Designing a nanobody against indole-3-glycerol phosphate synthase

Target, a bacterial indole-3-glycerol phosphate synthase: MGFLEEVRSYKESQIDTSPEYLRKLEELIEERKEFYDFEKALTSCGTKIIAEVKKASPSEGNIKEVNPEEQAKLYEKAGAIAISVLTDEKYFKGSLEDLRNVRESVKLPLLRKDFTVHKVQILEAKAYGADIVLLIVRMLSDKELKELLDFSEELGLSPLVEVFTLDEAKRALDAGAKIIGINNRDLETFKVDINKTKELAPKIKDLGAKFVISESGISKREEILELMNYQVDGFLIGTSLMKSENPYRKLKELLGF

Starting nanobody, numbered sequentially along the chain: QVQLVESGGGLVQAGGSLRLSCAASGFTGSIISMHWYRQAPGKEREWVAAIISGLKITHYADSVKGRFTISRDNAKNTVYLQMNSLKPEDTAVYYCNVFDLSTKHGFQRYWGQGTQVTVSA

The predicted pose of the binder on its target:
Amino acid sequence: MGFLEEVRSYKESQIDTSPEYLRKLEELIEERKEFYDFEKALTSCGTKIIAEVKKASPSEGNIKEVNPEEQAKLYEKAGAIAISVLTDEKYFKGSLEDLRNVRESVKLPLLRKDFTVHKVQILEAKAYGADIVLLIVRMLSDKELKELLDFSEELGLSPLVEVFTLDEAKRALDAGAKIIGINNRDLETFKVDINKTKELAPKIKDLGAKFVISESGISKREEILELMNYQVDGFLIGTSLMKSENPYRKLKELLGF
Amino acid sequence: QVQLVESGGGLVQAGGSLRLSCAASGFTGSIISMHWYRQAPGKEREWVAAIISGLKITHYADSVKGRFTISRDNAKNTVYLQMNSLKPEDTAVYYCNVFDLSTKHGFQRYWGQGTQVTVSA
Repeated sequence: MGFLEEVRSYKESQIDTSPEYLRKLEELIEERKEFYDFEKALTSCGTKIIAEVKKASPSEGNIKEVNPEEQAKLYEKAGAIAISVLTDEKYFKGSLEDLRNVRESVKLPLLRKDFTVHKVQILEAKAYGADIVLLIVRMLSDKELKELLDFSEELGLSPLVEVFTLDEAKRALDAGAKIIGINNRDLETFKVDINKTKELAPKIKDLGAKFVISESGISKREEILELMNYQVDGFLIGTSLMKSENPYRKLKELLGF
Repeated sequence: QVQLVESGGGLVQAGGSLRLSCAASGFTGSIISMHWYRQAPGKEREWVAAIISGLKITHYADSVKGRFTISRDNAKNTVYLQMNSLKPEDTAVYYCNVFDLSTKHGFQRYWGQGTQVTVSA
């Protein structure tokens, strides 16, 4: 059983559809007054970085103890166009409260970085302040992908649809995805190869993707400049920022300042 | 203009049945959930049942489980409450409530005017 299959089983066991919980989510959604347009942010000038708050990961173990909202404010000041917040407690030491705290602290689009397998998680994302949700094609059937994508858009969220292969990208686009994330990391071996983005991004654009994001393994400005030559619209960057002694300066360097 | 029109209330003897309807019109966005609430004289409004459109889930308060059934006709944008085995304590004004995304990011909750259900001993 692969990592994603294990994660899927865990996430399914954590789904709460109780009437009390669903009414709480509706209340939080009703109270929410600030919303941020990710697609508009992706059309901005310059290098577009989604900066990630990540305290731990399966590949790195514990990375850094941080206050998520202070880290997010630091990323905002440096020039990130969006913030990615891990909400998985088991594998990443994140939480929905981290997402809420970041929402209250910055004025940028927020990605709920988690393993979405059920519509209730999309309600949670909206309720706790996300503007972007993650859908991983490899975890989902075509039916599930379509349903989760449609529900996300119904709630005014932008789906970031993550793929590892061209076939998965075709599945995503057939389901109506507009924003495709190419994950450069093999989730079984944890090896990273940014050449995967070079191979896939032009082809995914030719198939009609509106935006292409490169994910994982980016740590140098030179890599960003190179990938921009392959029709990449943005970059999701976490580990190199979290491991840096000065994340503010590191992010400025990656943005080309 | 958003409108919720309840109907189907009335007087019924204990053990009887009624079917309430709530016709929703004027919604320009997506209806996320539809609920029934009730309020007995001198008591606070209490939740009775819900249908969550995107989740294909129905829920019921413990006091009505097994006796009441909520359903929806998507073509008519109407929600129903089939109430069986009615008891005097079910006597109340029943309100339809809709949670709606009627603008790009505007979530709103709307209430109907209510329909009286009276269950005689």

All structures and binding effects here are computed, and none is measured.

1. Should F to D at position 99, in CDR3, be avoided? Result: Yes, predicted binding drops sharply. The binder's F99 lies against target E26, I29 and E30, and with D99 the model finds no reliable pose. Losing the ring and placing an acid beside two glutamates probably both hurt. The starting sequence remains the working design.

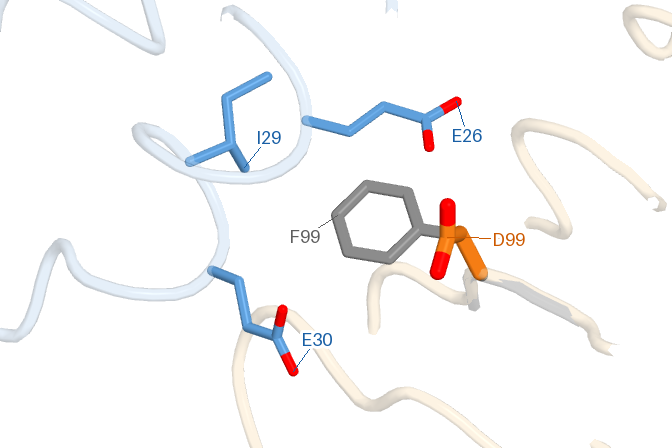
F to D at position 99, overlaid on the earlier pose near target E26, I29 and E30, with the old side chain gray, the new one orange and target residues blue. Throughout, dashed lines are the polar contacts of just the one model drawn; the text follows the consensus of the predictions, so the two can differ.

2. Would L to I at position 55, in CDR2, tighten or loosen the grip on the target? Result: Loosen it, the model predicts. L55 rests against target L22 and K119, whereas the I55 candidate cannot be placed with confidence and is dropped. Both side chains are hydrophobic, so shape seems to matter: isoleucine branches closer to the backbone.

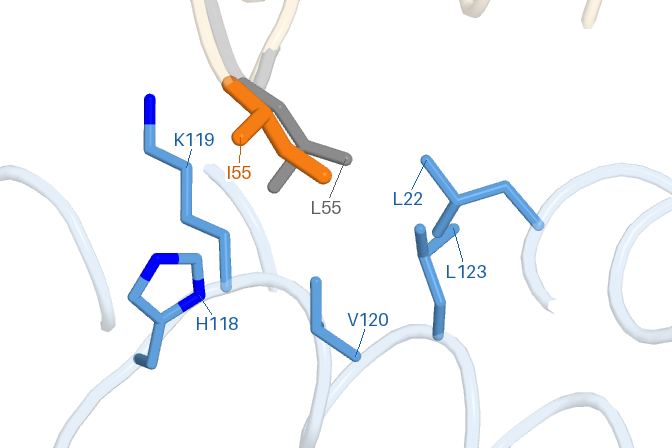
L to I at position 55, near target L22, K119 and V120.

3. Does S to T at position 33, in CDR1, raise, lower or preserve binding? Result: It roughly preserves predicted binding. The binder's S33 hydrogen-bonds to target E26, while threonine simply leans on that residue, and binder L101 loses touch with target L155. This hydrogen bond appears dispensable, but the working design keeps serine.

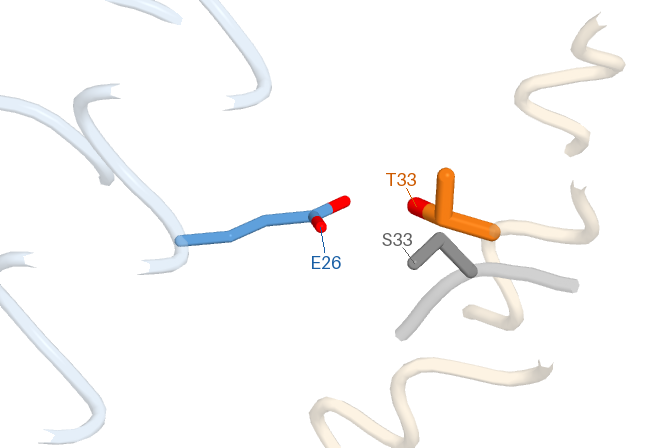
S to T at position 33, beside target E26.

4. Is H to V at position 59, in CDR2, bad news for binding? Result: No, it is computed to be about neutral. H59 hydrogen-bonds to the backbone of target T17 and touches S18 and P19. Valine retains only the P19 contact, suggesting that the others contribute little. The replacement is not adopted.

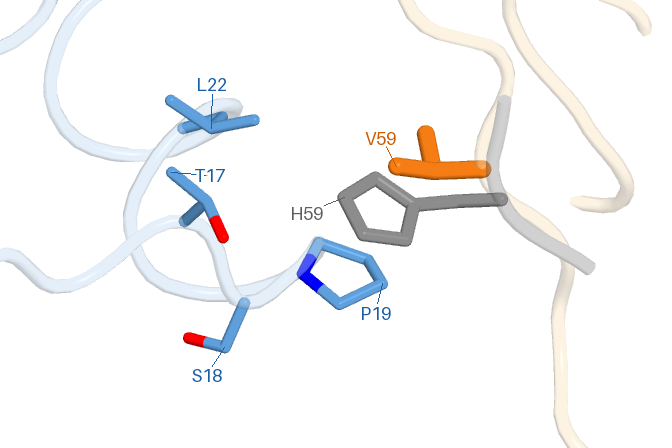
H to V at position 59, near target T17, S18 and P19.

5. Should L to S at position 55, together with F to L at position 107 in CDR3, be avoided? Result: Yes, predicted binding falls steeply. No dependable pose emerges, so the candidate is discarded. L55 meets target L22 and K119, and F107 meets I29, K126 and L155. Both replacements shrink a hydrophobic side chain, a plausible cost, but their effects cannot be separated.

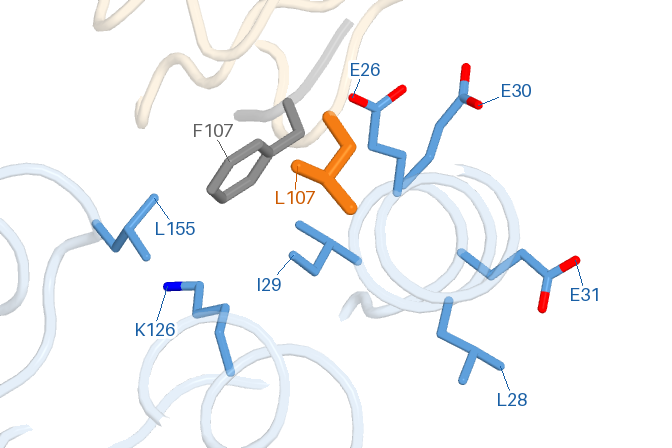
F to L at position 107, overlaid on the earlier pose near target I29, K126 and L155.

6. Would L to T at position 55 tighten or loosen the grip? Result: Loosen it greatly, by prediction. Leucine's contacts with target L22 and K119 give way to an uncertain pose. Threonine is shorter and more polar and, like isoleucine, branches early. The site seems to favor leucine's reach and shape, and leucine stays.

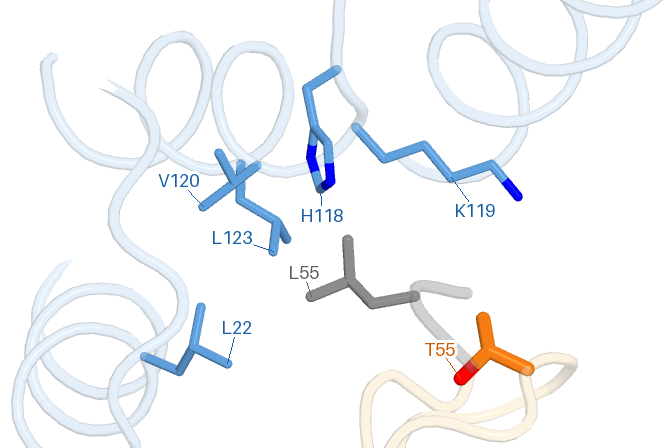
L to T at position 55, overlaid on the earlier pose near target L22, K119 and V120.

7. Does G to N at position 54, with I to V at position 57, both in CDR2, raise, lower or preserve binding? Result: It lowers modelled binding considerably. G54 makes a backbone hydrogen bond to target K119, and I57 touches T17. The candidate has no trustworthy pose to show which replacement is responsible, and neither is kept.

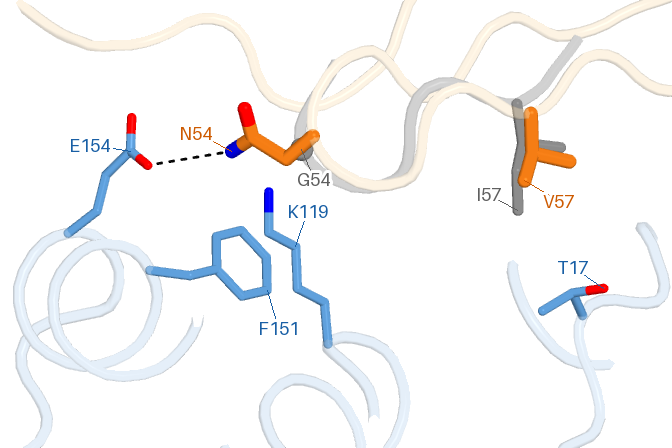
G to N at position 54 and I to V at position 57, near target T17, K119, F151 and E154.

8. Is G to D at position 54, with H to W at position 59, bad news for binding? Result: Yes, predicted binding suffers badly. The model cannot settle on a pose, so the candidate is set aside. Aspartate brings a charge near target F151 and E154, while tryptophan may crowd the T17 to P19 stretch that histidine touches. Either could be the cause.

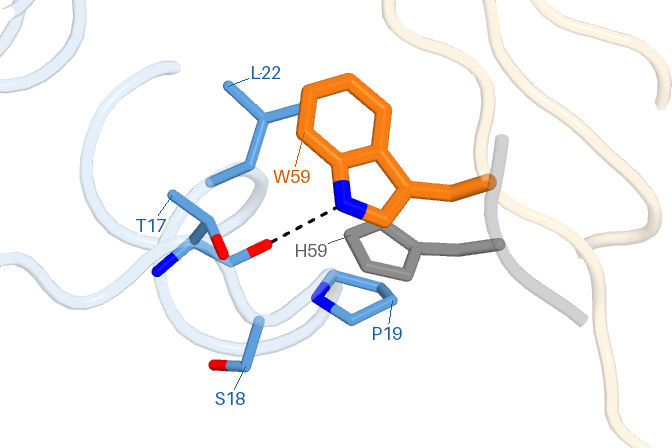
H to W at position 59, near target T17, S18 and P19.

9. Should G to V at position 54 be avoided? Result: No, it gives a large boost to predicted binding. V54 keeps the backbone hydrogen bond to target K119 and adds contact with F151, while binder L101 gains contact with E154. A compact hydrophobic group probably suits the aromatic ring, which would also fit the poor showing of the N54 and D54 candidates, though each carries another replacement. This becomes the working design.

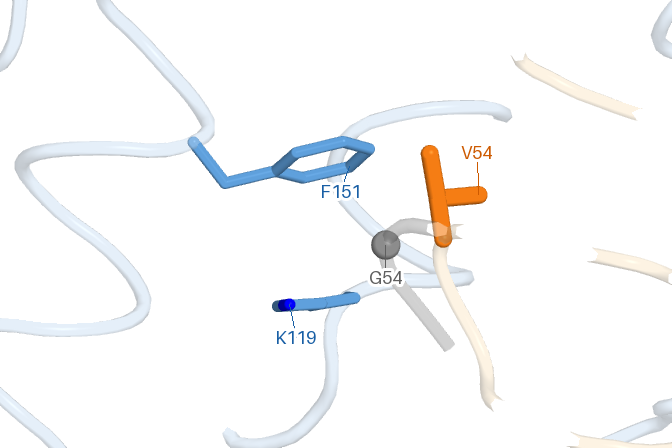
G to V at position 54, beside target K119 and F151.

10. Would R to E at position 109, in CDR3, tighten or loosen the grip? Result: Loosen it markedly, in the model. R109 forms salt bridges with target E26 and E30, and E109 leaves no convincing pose. Reversing the charge likely turns attraction into repulsion. The working design is unchanged.

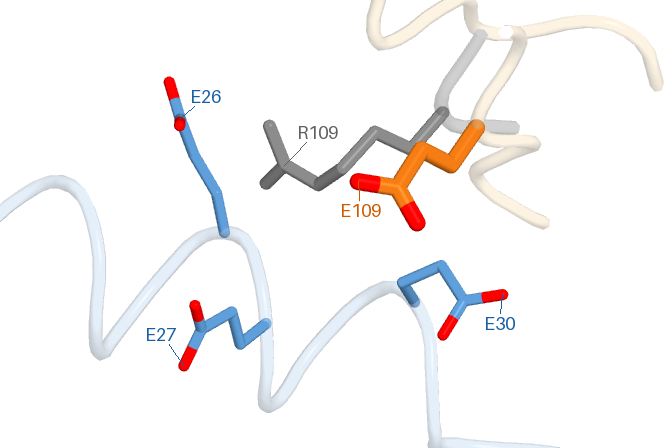
R to E at position 109, near target E26, E27 and E30.

11. Does L to Q at position 101, in CDR3, raise, lower or preserve binding? Result: It raises predicted binding. L101 lies against target E154 and L155, whereas glutamine only grazes E154. Binder H105 now hydrogen-bonds to target K126 through its backbone instead of its side chain. Binder S30 loses its hydrogen bond to E154, and binder K104 its contact with G156. These changes do not readily explain the gain, but Q101 joins the working design.

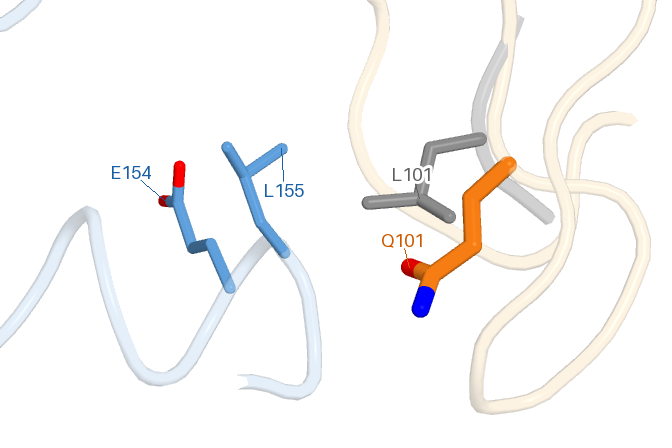
L to Q at position 101, near target E154 and L155.

12. Is S to D at position 30, with I to G at position 32, both in CDR1, bad news for binding? Result: Yes, computed binding suffers heavily. Binder S30 only brushes target E154, and aspartate puts a like charge beside it. Binder I32 lightly touches target E26, L123, F151 and L155, while glycine makes no lasting contact. The pose shifts, and L55 loses target K119 and V120. Repulsion, a looser loop or both may be responsible, and neither replacement is kept.

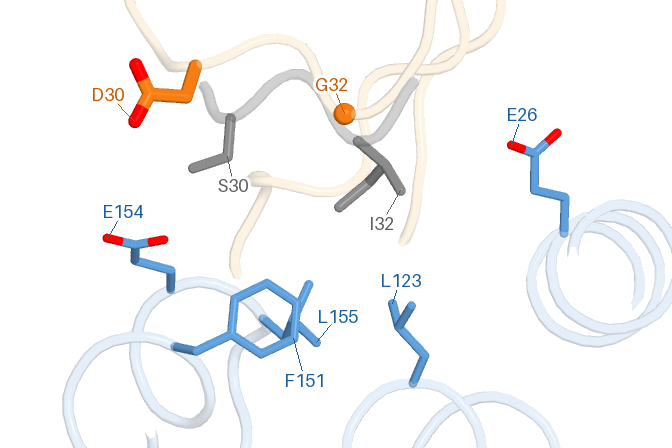
S to D at position 30 and I to G at position 32, near target E26, L123, F151, E154 and L155.

13. Should G to F at position 106, in CDR3, be avoided? Result: Not necessarily; the prediction is about neutral. Glycine scarcely reaches target F35, while phenylalanine spreads across target R32, K33, E34 and F35. Binder S30 regains its hydrogen bond to E154, but L55 loses V120. The added contact brings no clear benefit, so glycine stays.

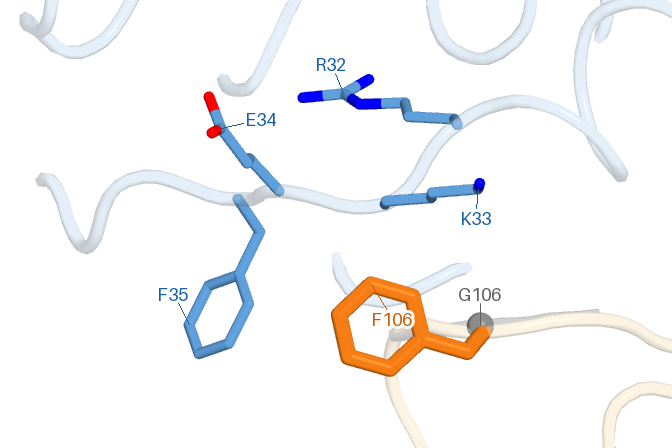
G to F at position 106, beside target R32, K33, E34 and F35.

14. Would G to R at position 106 tighten or loosen the grip? Result: Likely neither, the model suggests. Arginine extends glycine's faint contact into fuller contact with target K33 and F35, but places its positive charge near that lysine. With phenylalanine also neutral, this position seems to tolerate bulk without rewarding it. The working design stands.

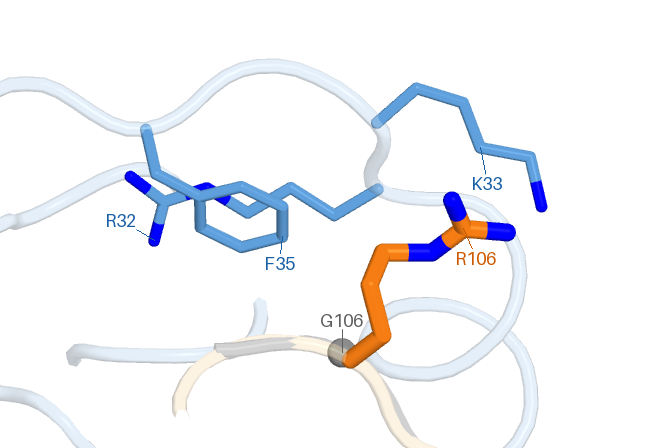
G to R at position 106, beside target R32, K33 and F35.

15. Does H to R at position 105, with R to H at position 109, both in CDR3, raise, lower or preserve binding? Result: It raises predicted binding. R105 keeps histidine's contact with target F35 and its hydrogen bonds to K126 and G156, and adds a salt bridge to D37. H109 gives up arginine's salt bridge to target E26 but lies against E26 and E30, retaining a backbone hydrogen bond to E30. Binder F99 loses its E30 contact. The new salt bridge may help, although neither replacement is tested alone. Both enter the working design.

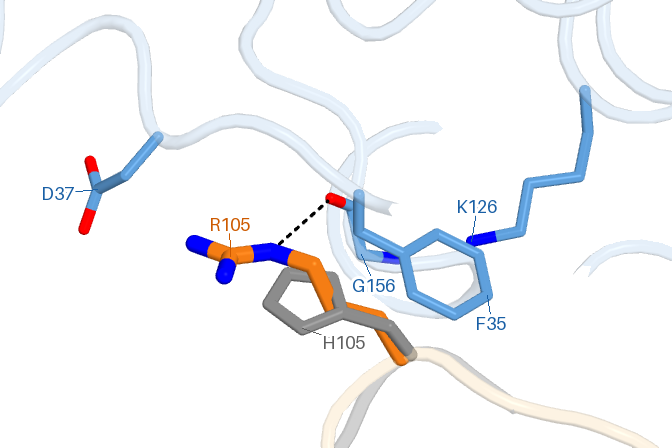
H to R at position 105, near target F35, D37, K126 and G156.

The best design overall carries V54, Q101, R105 and H109. It has a confidently modelled interface and is predicted to bind far better than the start.

Final sequence: QVQLVESGGGLVQAGGSLRLSCAASGFTGSIISMHWYRQAPGKEREWVAAIISVLKITHYADSVKGRFTISRDNAKNTVYLQMNSLKPEDTAVYYCNVFDQSTKRGFQHYWGQGTQVTVSA

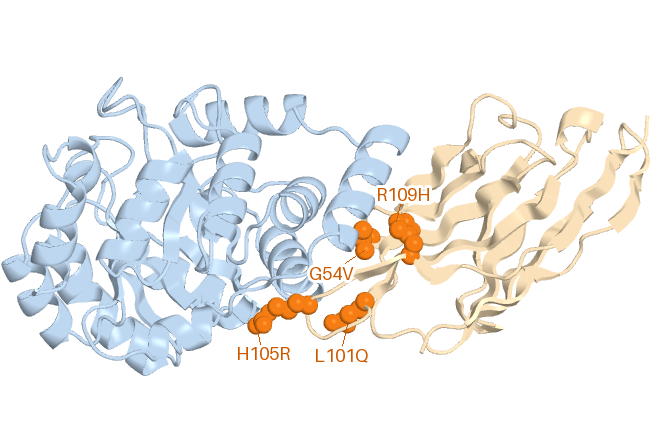
The whole final complex, with the target pale blue, the binder pale orange and side chains that differ from the start as orange spheres.

What does this target want from a binder? The predictions favor hydrophobic side chains of the right shape against its helices: V54 on target F151, L55 on L22, K119 and V120, and F99 on E26 and I29. F107, on I29, K126 and L155, is changed only alongside another residue, so its importance is less certain. Binder W47 and I52, never varied, cover target P19, R23 and L22.

Among polar residues, the predictions favor glutamine over leucine at 101, and R105 reaching target D37 in combination with H109 beside E26 and E30. Binder S33 and H35 hydrogen-bond to E26, though threonine serves about as well at 33. Positions 59 and 106 also allow some variation without gain.

The predictions argue against acids at binder positions 99 and 109, which face target glutamates, and against shorter or early-branching side chains at 55. Polar side chains at 54, tryptophan at 59, aspartate at 30 and glycine at 32 also warrant caution, although that evidence comes only from paired replacements.